# Designing a minibinder for a bacterial DUF503 protein

The starting design is a 64-residue minibinder that rests two helices against its target, a bacterial DUF503 domain-containing protein.

Target sequence: MVIGVCRFELVLEDNCSLKGKRSVIRPLVAHVRQRFNVAIAEVDDHDDWERAVLGFAVVSTDAAQTSRMVQSVIDFIDKDADAALGFYEVEHIHAF

Starting design: REYDLAGFTPAEATSFRRLADNYERAFREDGDERRARKYLSALERLARMAGFENPKAVVEQLLS

Structure prediction before any mutation:
Amino acid sequence: MVIGVCRFELVLEDNCSLKGKRSVIRPLVAHVRQRFNVAIAEVDDHDDWERAVLGFAVVSTDAAQTSRMVQSVIDFIDKDADAALGFYEVEHIHAF
Amino acid sequence: REYDLAGFTPAEATSFRRLADNYERAFREDGDERRARKYLSALERLARMAGFENPKAVVEQLLS
């Protein structure tokens, strides 16, 4: 079993409120959940108005499939988000 | 397009190439200044994360 995990940032240029931040995050999270079988949430820096830190995870059978799934989600986020997708990191967790 | 990313980690370099390509599409191909500014801000943040003292200058130099 392979778990693909990704931690990513959205750069919220010109955002000046936590309400504005949620207006960017909530549609993206909903769209990702509609298109992909992944767990996704904001995972850090909840009080930062200038960026959002989110994570997603996918469960798969092998590393190659996991990498394709993770990259598909990243590519979707890069196109769909109403903010710039900034830095992200990917890890594979091999279990069992 | 190739960039001299010697000061970036491999993960940072991956994000830099993606953001730089998005910037070029938004600015030069689509004429979308607002979207281009978003990618430029993200590139500057990436350079700051990588430890450069003058992130704006580094990004301008790399994109020129």
């Amino acid at each position: 079993m392979v778990i693909g995990v990704c931690r990513f940032e959205l750069v919220l240029e010109d955002n000046c409120s936590l309400k504005g931040k949620r207006s960017v995050i909530r549609p993206l999270v909903a769209h990702v959940r509609q298109r992909f079988n992944v767990a996704i949430a904001e995972v850090d820096d909840h009080d930062d108005w200038e960026r959002a830190v989110l994570g997603f995870a996918v469960v798969s059978t092998d590393a190659a499939q996991t990498s394709r799934m993770v990259q598909s989600v990243i590519d979707f986020i890069d196109k769909d988000a109403d903010a710039a997708l900034g830095f992200y990191e990917v890890e594979h967790i091999h279990a069992f | 397009r190739e960039y001299d990313l010697a000061g970036f980690t491999p993960a940072e370099a991956t994000s830099f190439r993606r953001l730089a390509d998005n910037y070029e599409r938004a600015f030069r191909e689509d004429g979308d200044e607002r979207r281009a500014r978003k990618y430029l801000s993200a590139l500057e943040r990436l350079a700051r994360m990588a430890g450069f003292e003058n992130p704006k200058a580094v990004v301008e130099q790399l994109l020129s």

The structures and effects on binding described here are a prediction model's presumably sensible estimates, and none has been measured.

On binder helix 1, A11 and E12 lie against target F87. Binder R18 forms a salt bridge with target D78, touches target L85 and Y88, and hydrogen-bonds to the target's strand backbone at L85 and G86. Binder N22 hydrogen-bonds to target D78.

On helix 2, binder K38, Y39 and S41 meet target loop residues D82, A84 and E13, respectively. Binder A42 touches target V11, binder R45 pairs with target E9, and binder L46 and M49 rest on target F87.

## Design 1

Q: What does E12P+R18E do to the starting design?

A: Computed binding goes down sharply. Binder E12 touched target F87 and binder R18 paired with target D78, but now no reliable pose emerges. Glutamate may repel D78, and proline may distort helix 1.

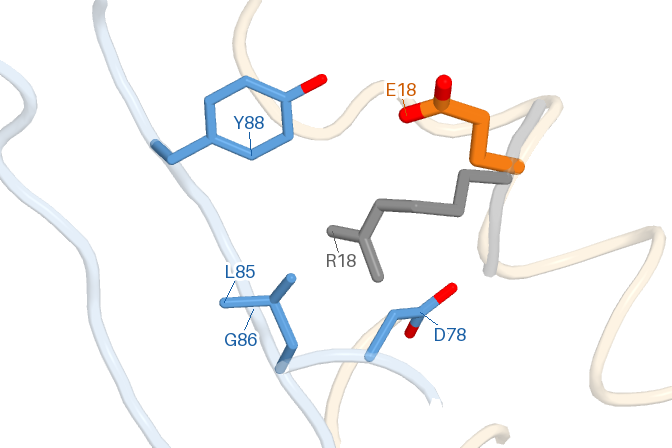
R18E, with the old side chain gray, the new one orange, and target D78, L85, G86 and Y88 blue. Dashes in these pictures mark polar contacts in a single prediction; some don't hold up in repeat predictions, and the text doesn't count them.

## Design 2

Q: How does R18F+R37E+M49D fare?

A: It is expected to be a much weaker binder, and its placement is uncertain. Phenylalanine cannot reproduce binder R18's salt bridge or hydrogen bonds, while aspartate probably suits target F87's ring less than methionine does. Binder R37 only grazed target E13.

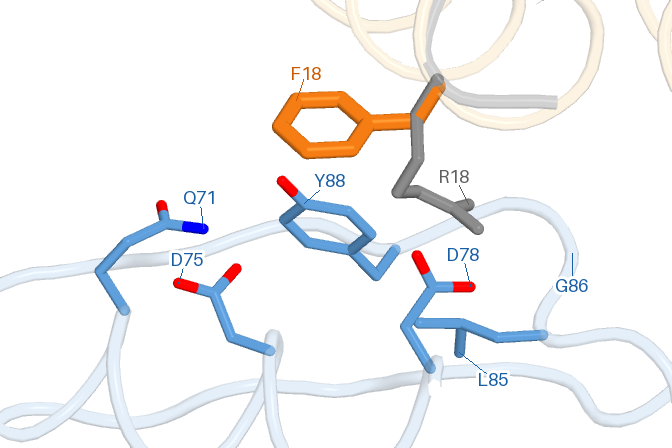
R18F with target D78, L85, G86 and Y88.

## Design 3

Q: What happens with Y3F+N22R+Y39L?

A: The modelled interaction gets far weaker. Previously, binder N22 hydrogen-bonded to target D78 and binder Y39 lay against target A84, while Y3, in a binder loop, made no lasting contact. Without a dependable new pose, the responsible mutation is unclear.

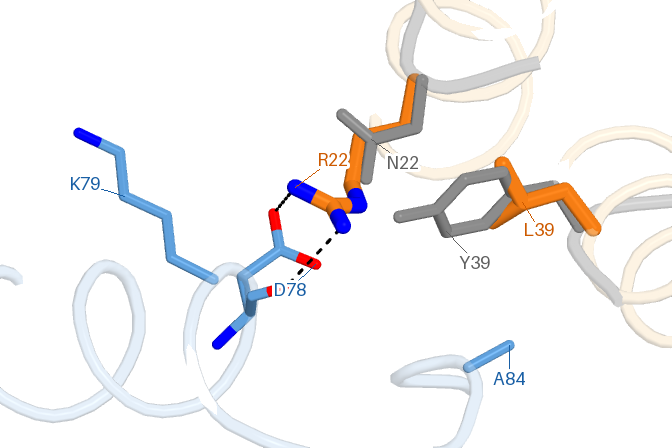
N22R+Y39L with target D78, K79 and A84.

## Design 4

Q: What is the effect of R37E+A42I+M49N on helix 2?

A: These mutations are expected to hurt badly. Binder I42 still touches target V11, but neither E37 nor N49 holds a contact. Target F87 loses binder M49 and E12 while gaining binder S15, so poorer nonpolar cover of its ring may contribute.

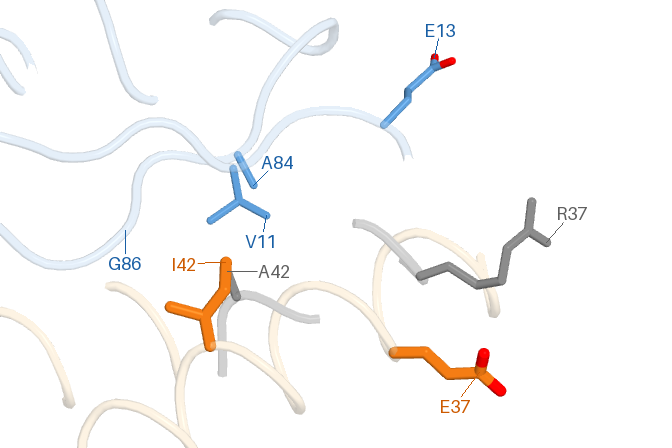
R37E+A42I with target V11, E13, A84 and G86.

## Design 5

Q: What if two arginines become nonpolar, in R18M+R45L?

A: Computed binding falls steeply, and the model cannot place the binder reliably. These arginines paired with target D78 and E9. Losing their positive charges plausibly leaves both acids without good partners.

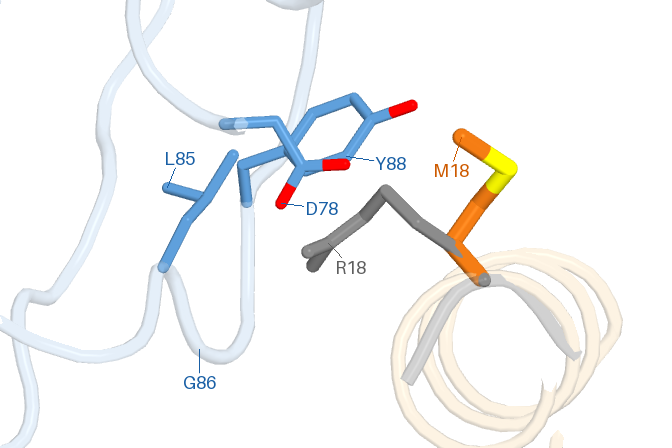
R18M with target D78, L85, G86 and Y88.

## Design 6

Q: How does S41D+A42Y compare with the start?

A: The modelled interaction is much weaker, with no settled pose. Binder S41 hydrogen-bonded to target E13, which aspartate could repel. Tyrosine may also be too bulky where binder A42 met target V11.

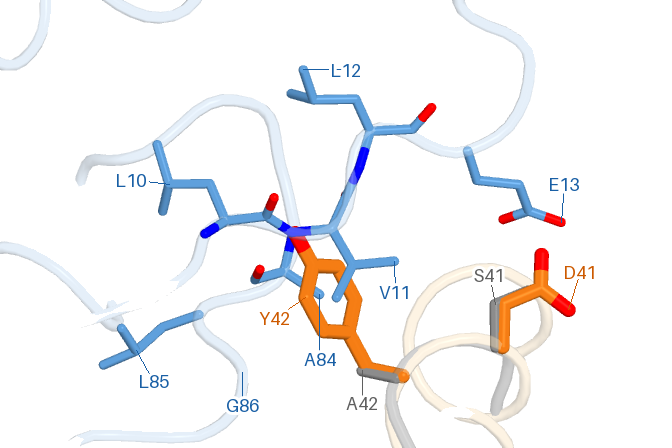
S41D+A42Y with target V11, E13 and A84.

## Design 7

Q: What follows from R35F+Y39F+L46R?

A: Computed binding drops a long way, leaving the new contacts uncertain. Binder R35 had no regular partner, and binder Y39 touched target A84. One suspect is L46R, which puts a charge where leucine lay against target F87.

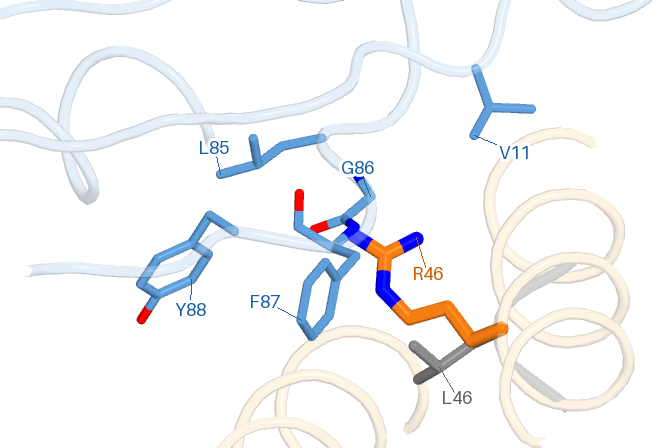
L46R with target V11, G86 and F87.

## Design 8

Q: What does N22R+K38M+S41V do?

A: The modelled interaction gets stronger, making this the current lead. Binder R22 turns a hydrogen bond with target D78 into a salt bridge. Binder M38 gives up lysine's bond to the target D82 backbone and nestles against target L12, E13 and A83. Binder V41 meets target V11, and target E13, formerly serine's partner, pairs with binder R34.

Binder R18 loses some packing, but the added nonpolar contact and charge pairing probably outweigh that. No single mutation can take the credit, and all three carry forward.

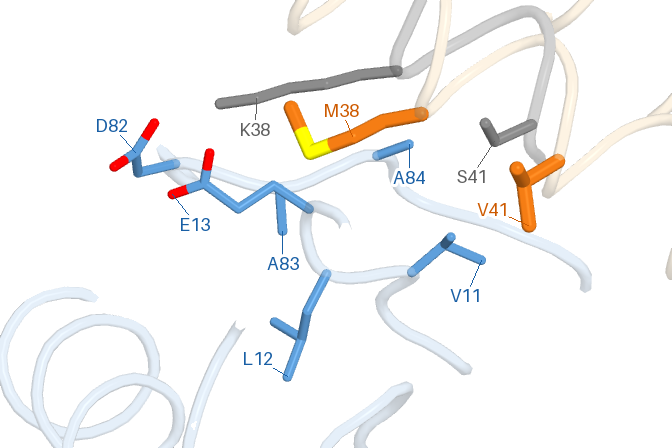
K38M+S41V with target V11, L12, E13, D82 and A83.

## Design 9

Q: How does the current lead respond to R35F+Y39M+V41D?

A: Computed binding goes far down, and no trustworthy pose remains. In the lead, binder R35 hydrogen-bonds to the target A83 backbone, which phenylalanine's side chain cannot do. Methionine may fit target A84 less well, and aspartate seems ill suited to nonpolar target V11.

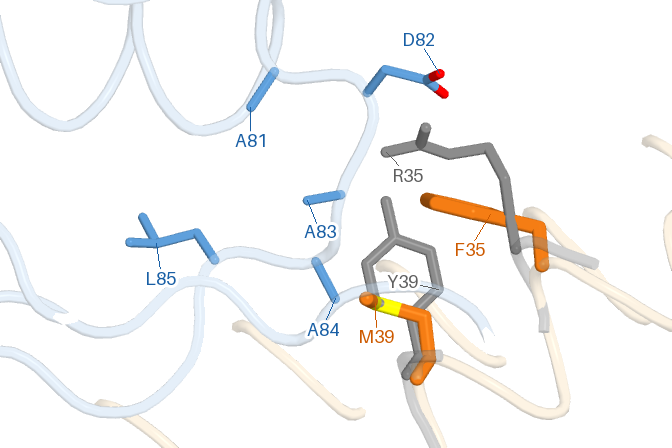
R35F+Y39M with target D82, A83 and A84.

## Design 10

Q: What about R22H+R45P+L46F?

A: This is expected to bind far more weakly, in no clear orientation. It removes arginines paired with target D78 and E9 and enlarges a side chain beside target F87. Proline may also disrupt binder helix 2.

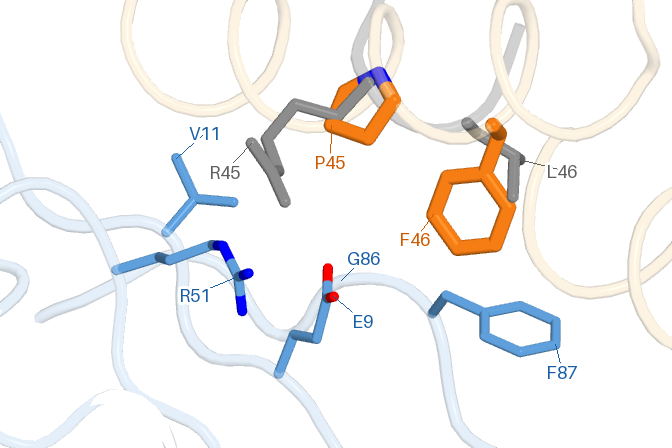
R45P+L46F with target E9, R51 and F87.

## Design 11

Q: What happens with T14R+L46I?

A: Computed binding goes up, and both mutations join the current lead. Binder R14 only brushes target Y88, as threonine did, and binder I46 touches target F87 less than leucine did. Binder L19 now rests against target G86, perhaps through subtle repacking, but the contacts do not clearly explain the gain.

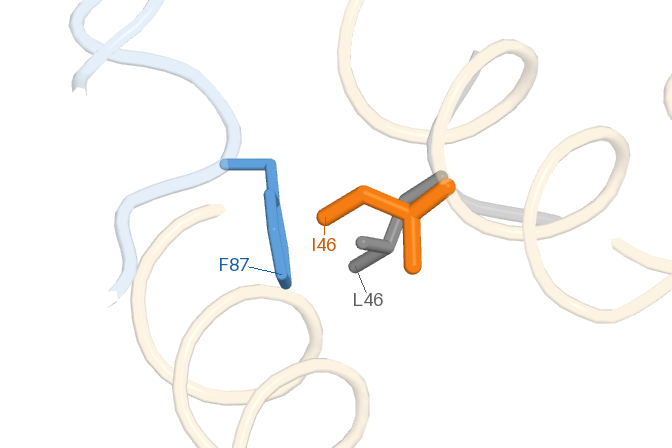
L46I with target F87.

## Design 12

Q: How does R22W+R34A fare?

A: The pair is expected to hurt greatly, and the binder's position becomes uncertain. Binder R22 formed a salt bridge with target D78, as binder R34 did with target E13 and D82. Neutral replacements probably serve these acids poorly.

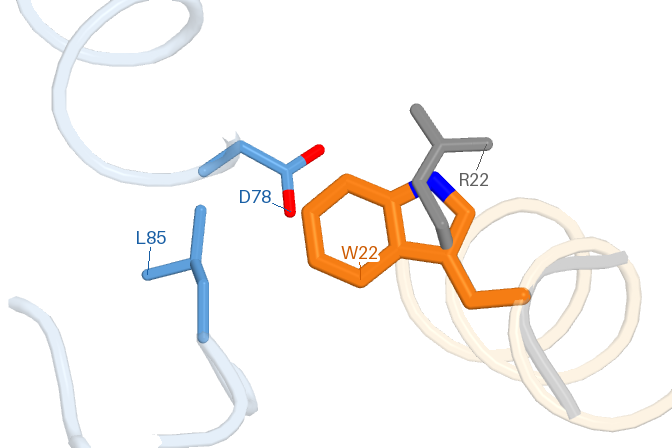
R22W with target D78 and L85.

## Design 13

Q: What does M38R+V41S change?

A: The modelled interaction gets weaker. Binder R38 trades methionine's packing for salt bridges with target D14 and D82, and binder S41 hydrogen-bonds to target E13 instead of touching target V11. Meanwhile, binder R34 loses target E13 and binder R35 loses target A83. The new polar contacts apparently do not repay those losses.

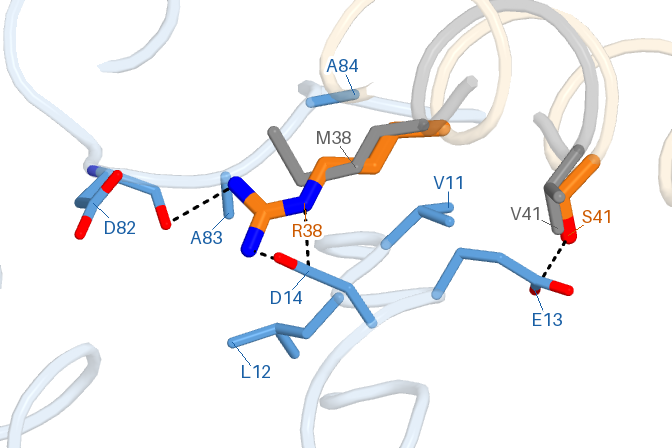
M38R+V41S with target V11, E13, D14 and D82.

## Design 14

Q: What comes of S15R+R18E+R34K?

A: Computed binding plunges, with no convincing pose. Glutamate at binder position 18 may again repel target D78. Arginine could crowd the spot where binder S15 met target F87, while binder K34 keeps its charge but may pair differently with target E13 and D82.

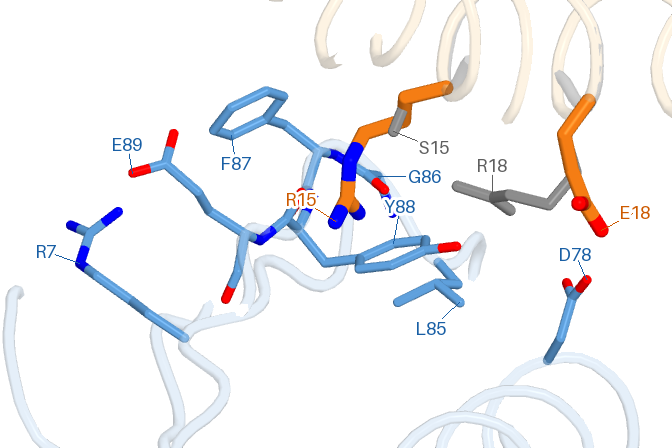
S15R+R18E with target D78, L85, G86 and F87.

## Design 15

Q: How does R34N+R37N+R45D compare with the current lead?

A: It is expected to be a far weaker binder, whose contacts cannot be assigned. Binder R37 merely skimmed target D14, so losing binder R34 and R45, the partners of target E13, D82 and E9, is the likelier cause.

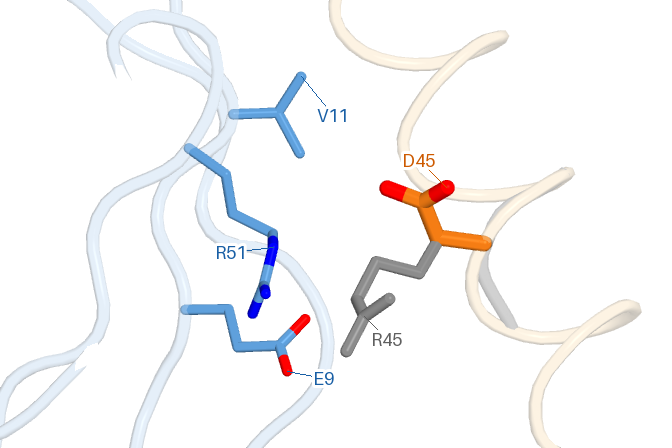
R45D with target E9, V11 and R51.

## Design 16

Q: What is the effect of R34Y+R45E?

A: The modelled interaction weakens greatly, and the pose is unreliable. Binder R45 sits near the like-charged target R51, which might seem to invite an acid. However, glutamate could repel target E9, and tyrosine cannot keep binder R34's salt bridges.

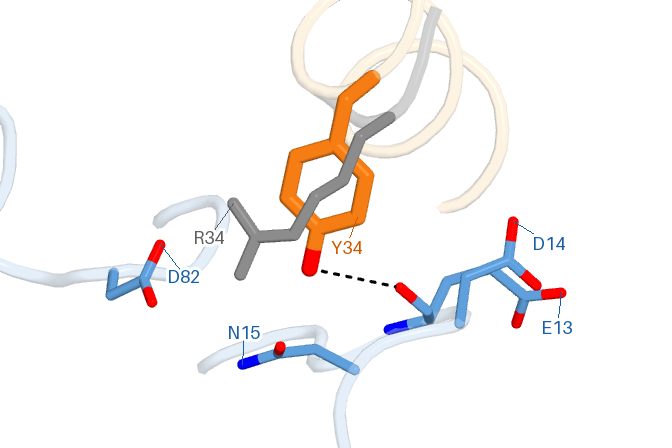
R34Y with target E13, D14, N15 and D82.

## Design 17

Q: What about E12Q+R18V?

A: Computed binding goes down heavily, without a well-defined pose. Glutamine is similar in size to binder E12, which touched target F87. Valine seems the greater disruption, lacking the charge for target D78 and the hydrogen-bond donors for the target backbone.

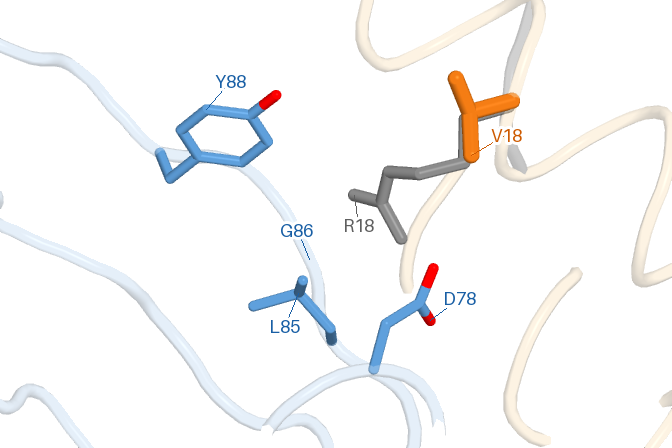
R18V with target D78, L85, G86 and Y88.

## Design 18

Q: What does R14L+R18G+L19F do?

A: It is expected to hurt severely, and the model finds no secure placement. Binder R14 had only glancing contact with target Y88. Glycine removes binder R18's whole side chain and may loosen the helix, while phenylalanine could crowd target G86.

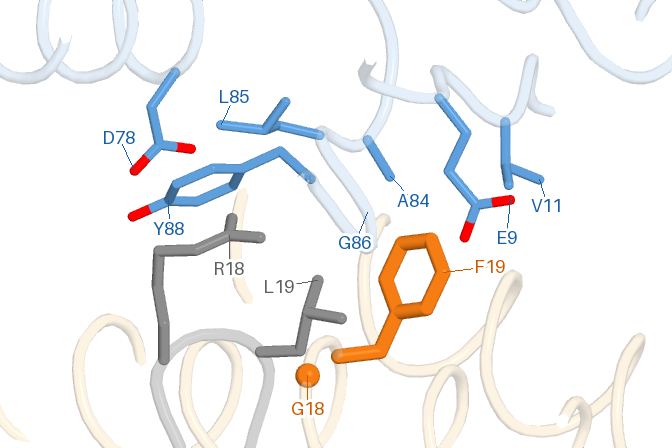
R18G+L19F with target D78, L85, G86 and Y88.

## Design 19

Q: What happens with the aromatic set R14F+Y39W+I46W?

A: The modelled interaction gets much weaker. Binder F14 lies against target I74, D78, L85 and Y88, binder W39 reaches target V11 and E13 as well as A84, and binder W46 meets target F87. However, the pose shifts, and binder A11, E12 and S15 all leave target F87. The large rings may displace a better fit.

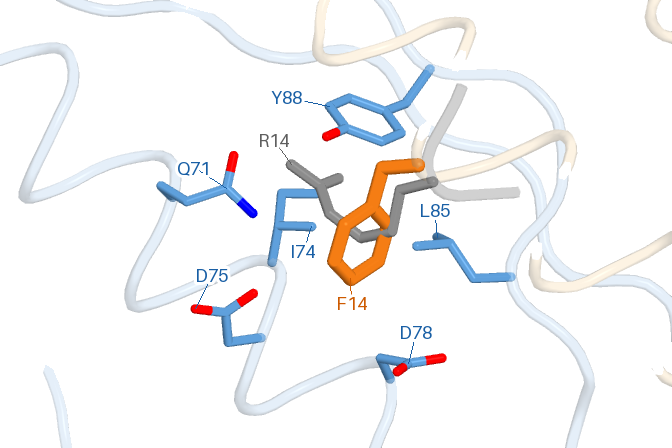
R14F with target I74, D78, L85 and Y88.

## The final design

The best overall is design 11, which carries T14R+N22R+K38M+S41V+L46I. It is expected to be a much stronger binder than the start, and its interface is predicted with confidence.

Final sequence: REYDLAGFTPAEARSFRRLADRYERAFREDGDERRARMYLVALERIARMAGFENPKAVVEQLLS

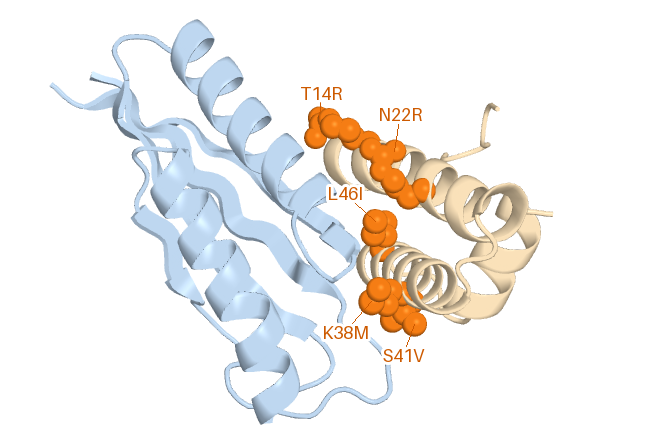
The final complex, with the target pale blue, the binder pale orange and side chains that differ from the start as orange spheres.

## What this target wants

The predictions favor arginines facing the target's acids: binder R18 and R22 at target D78, binder R34 at target E13 and D82, and binder R45 at target E9. Binder R18 and R35 also hydrogen-bond to the target backbone.

Between these, they favor modest nonpolar side chains: binder M38 against target L12, E13 and A83, binder V41 and A42 on target V11, and binder L19 on target G86. Binder Y39 covers target A84, while binder A11, E12, S15 and M49 surround target F87.

Because mutations always come in groups here, advice on single positions is an inference. Still, the predictions argue against replacing binder R18 or the other salt-bridging arginines, putting acids beside target acids or nonpolar patches, placing proline or glycine in the helices, and adding rings large enough to shift the pose.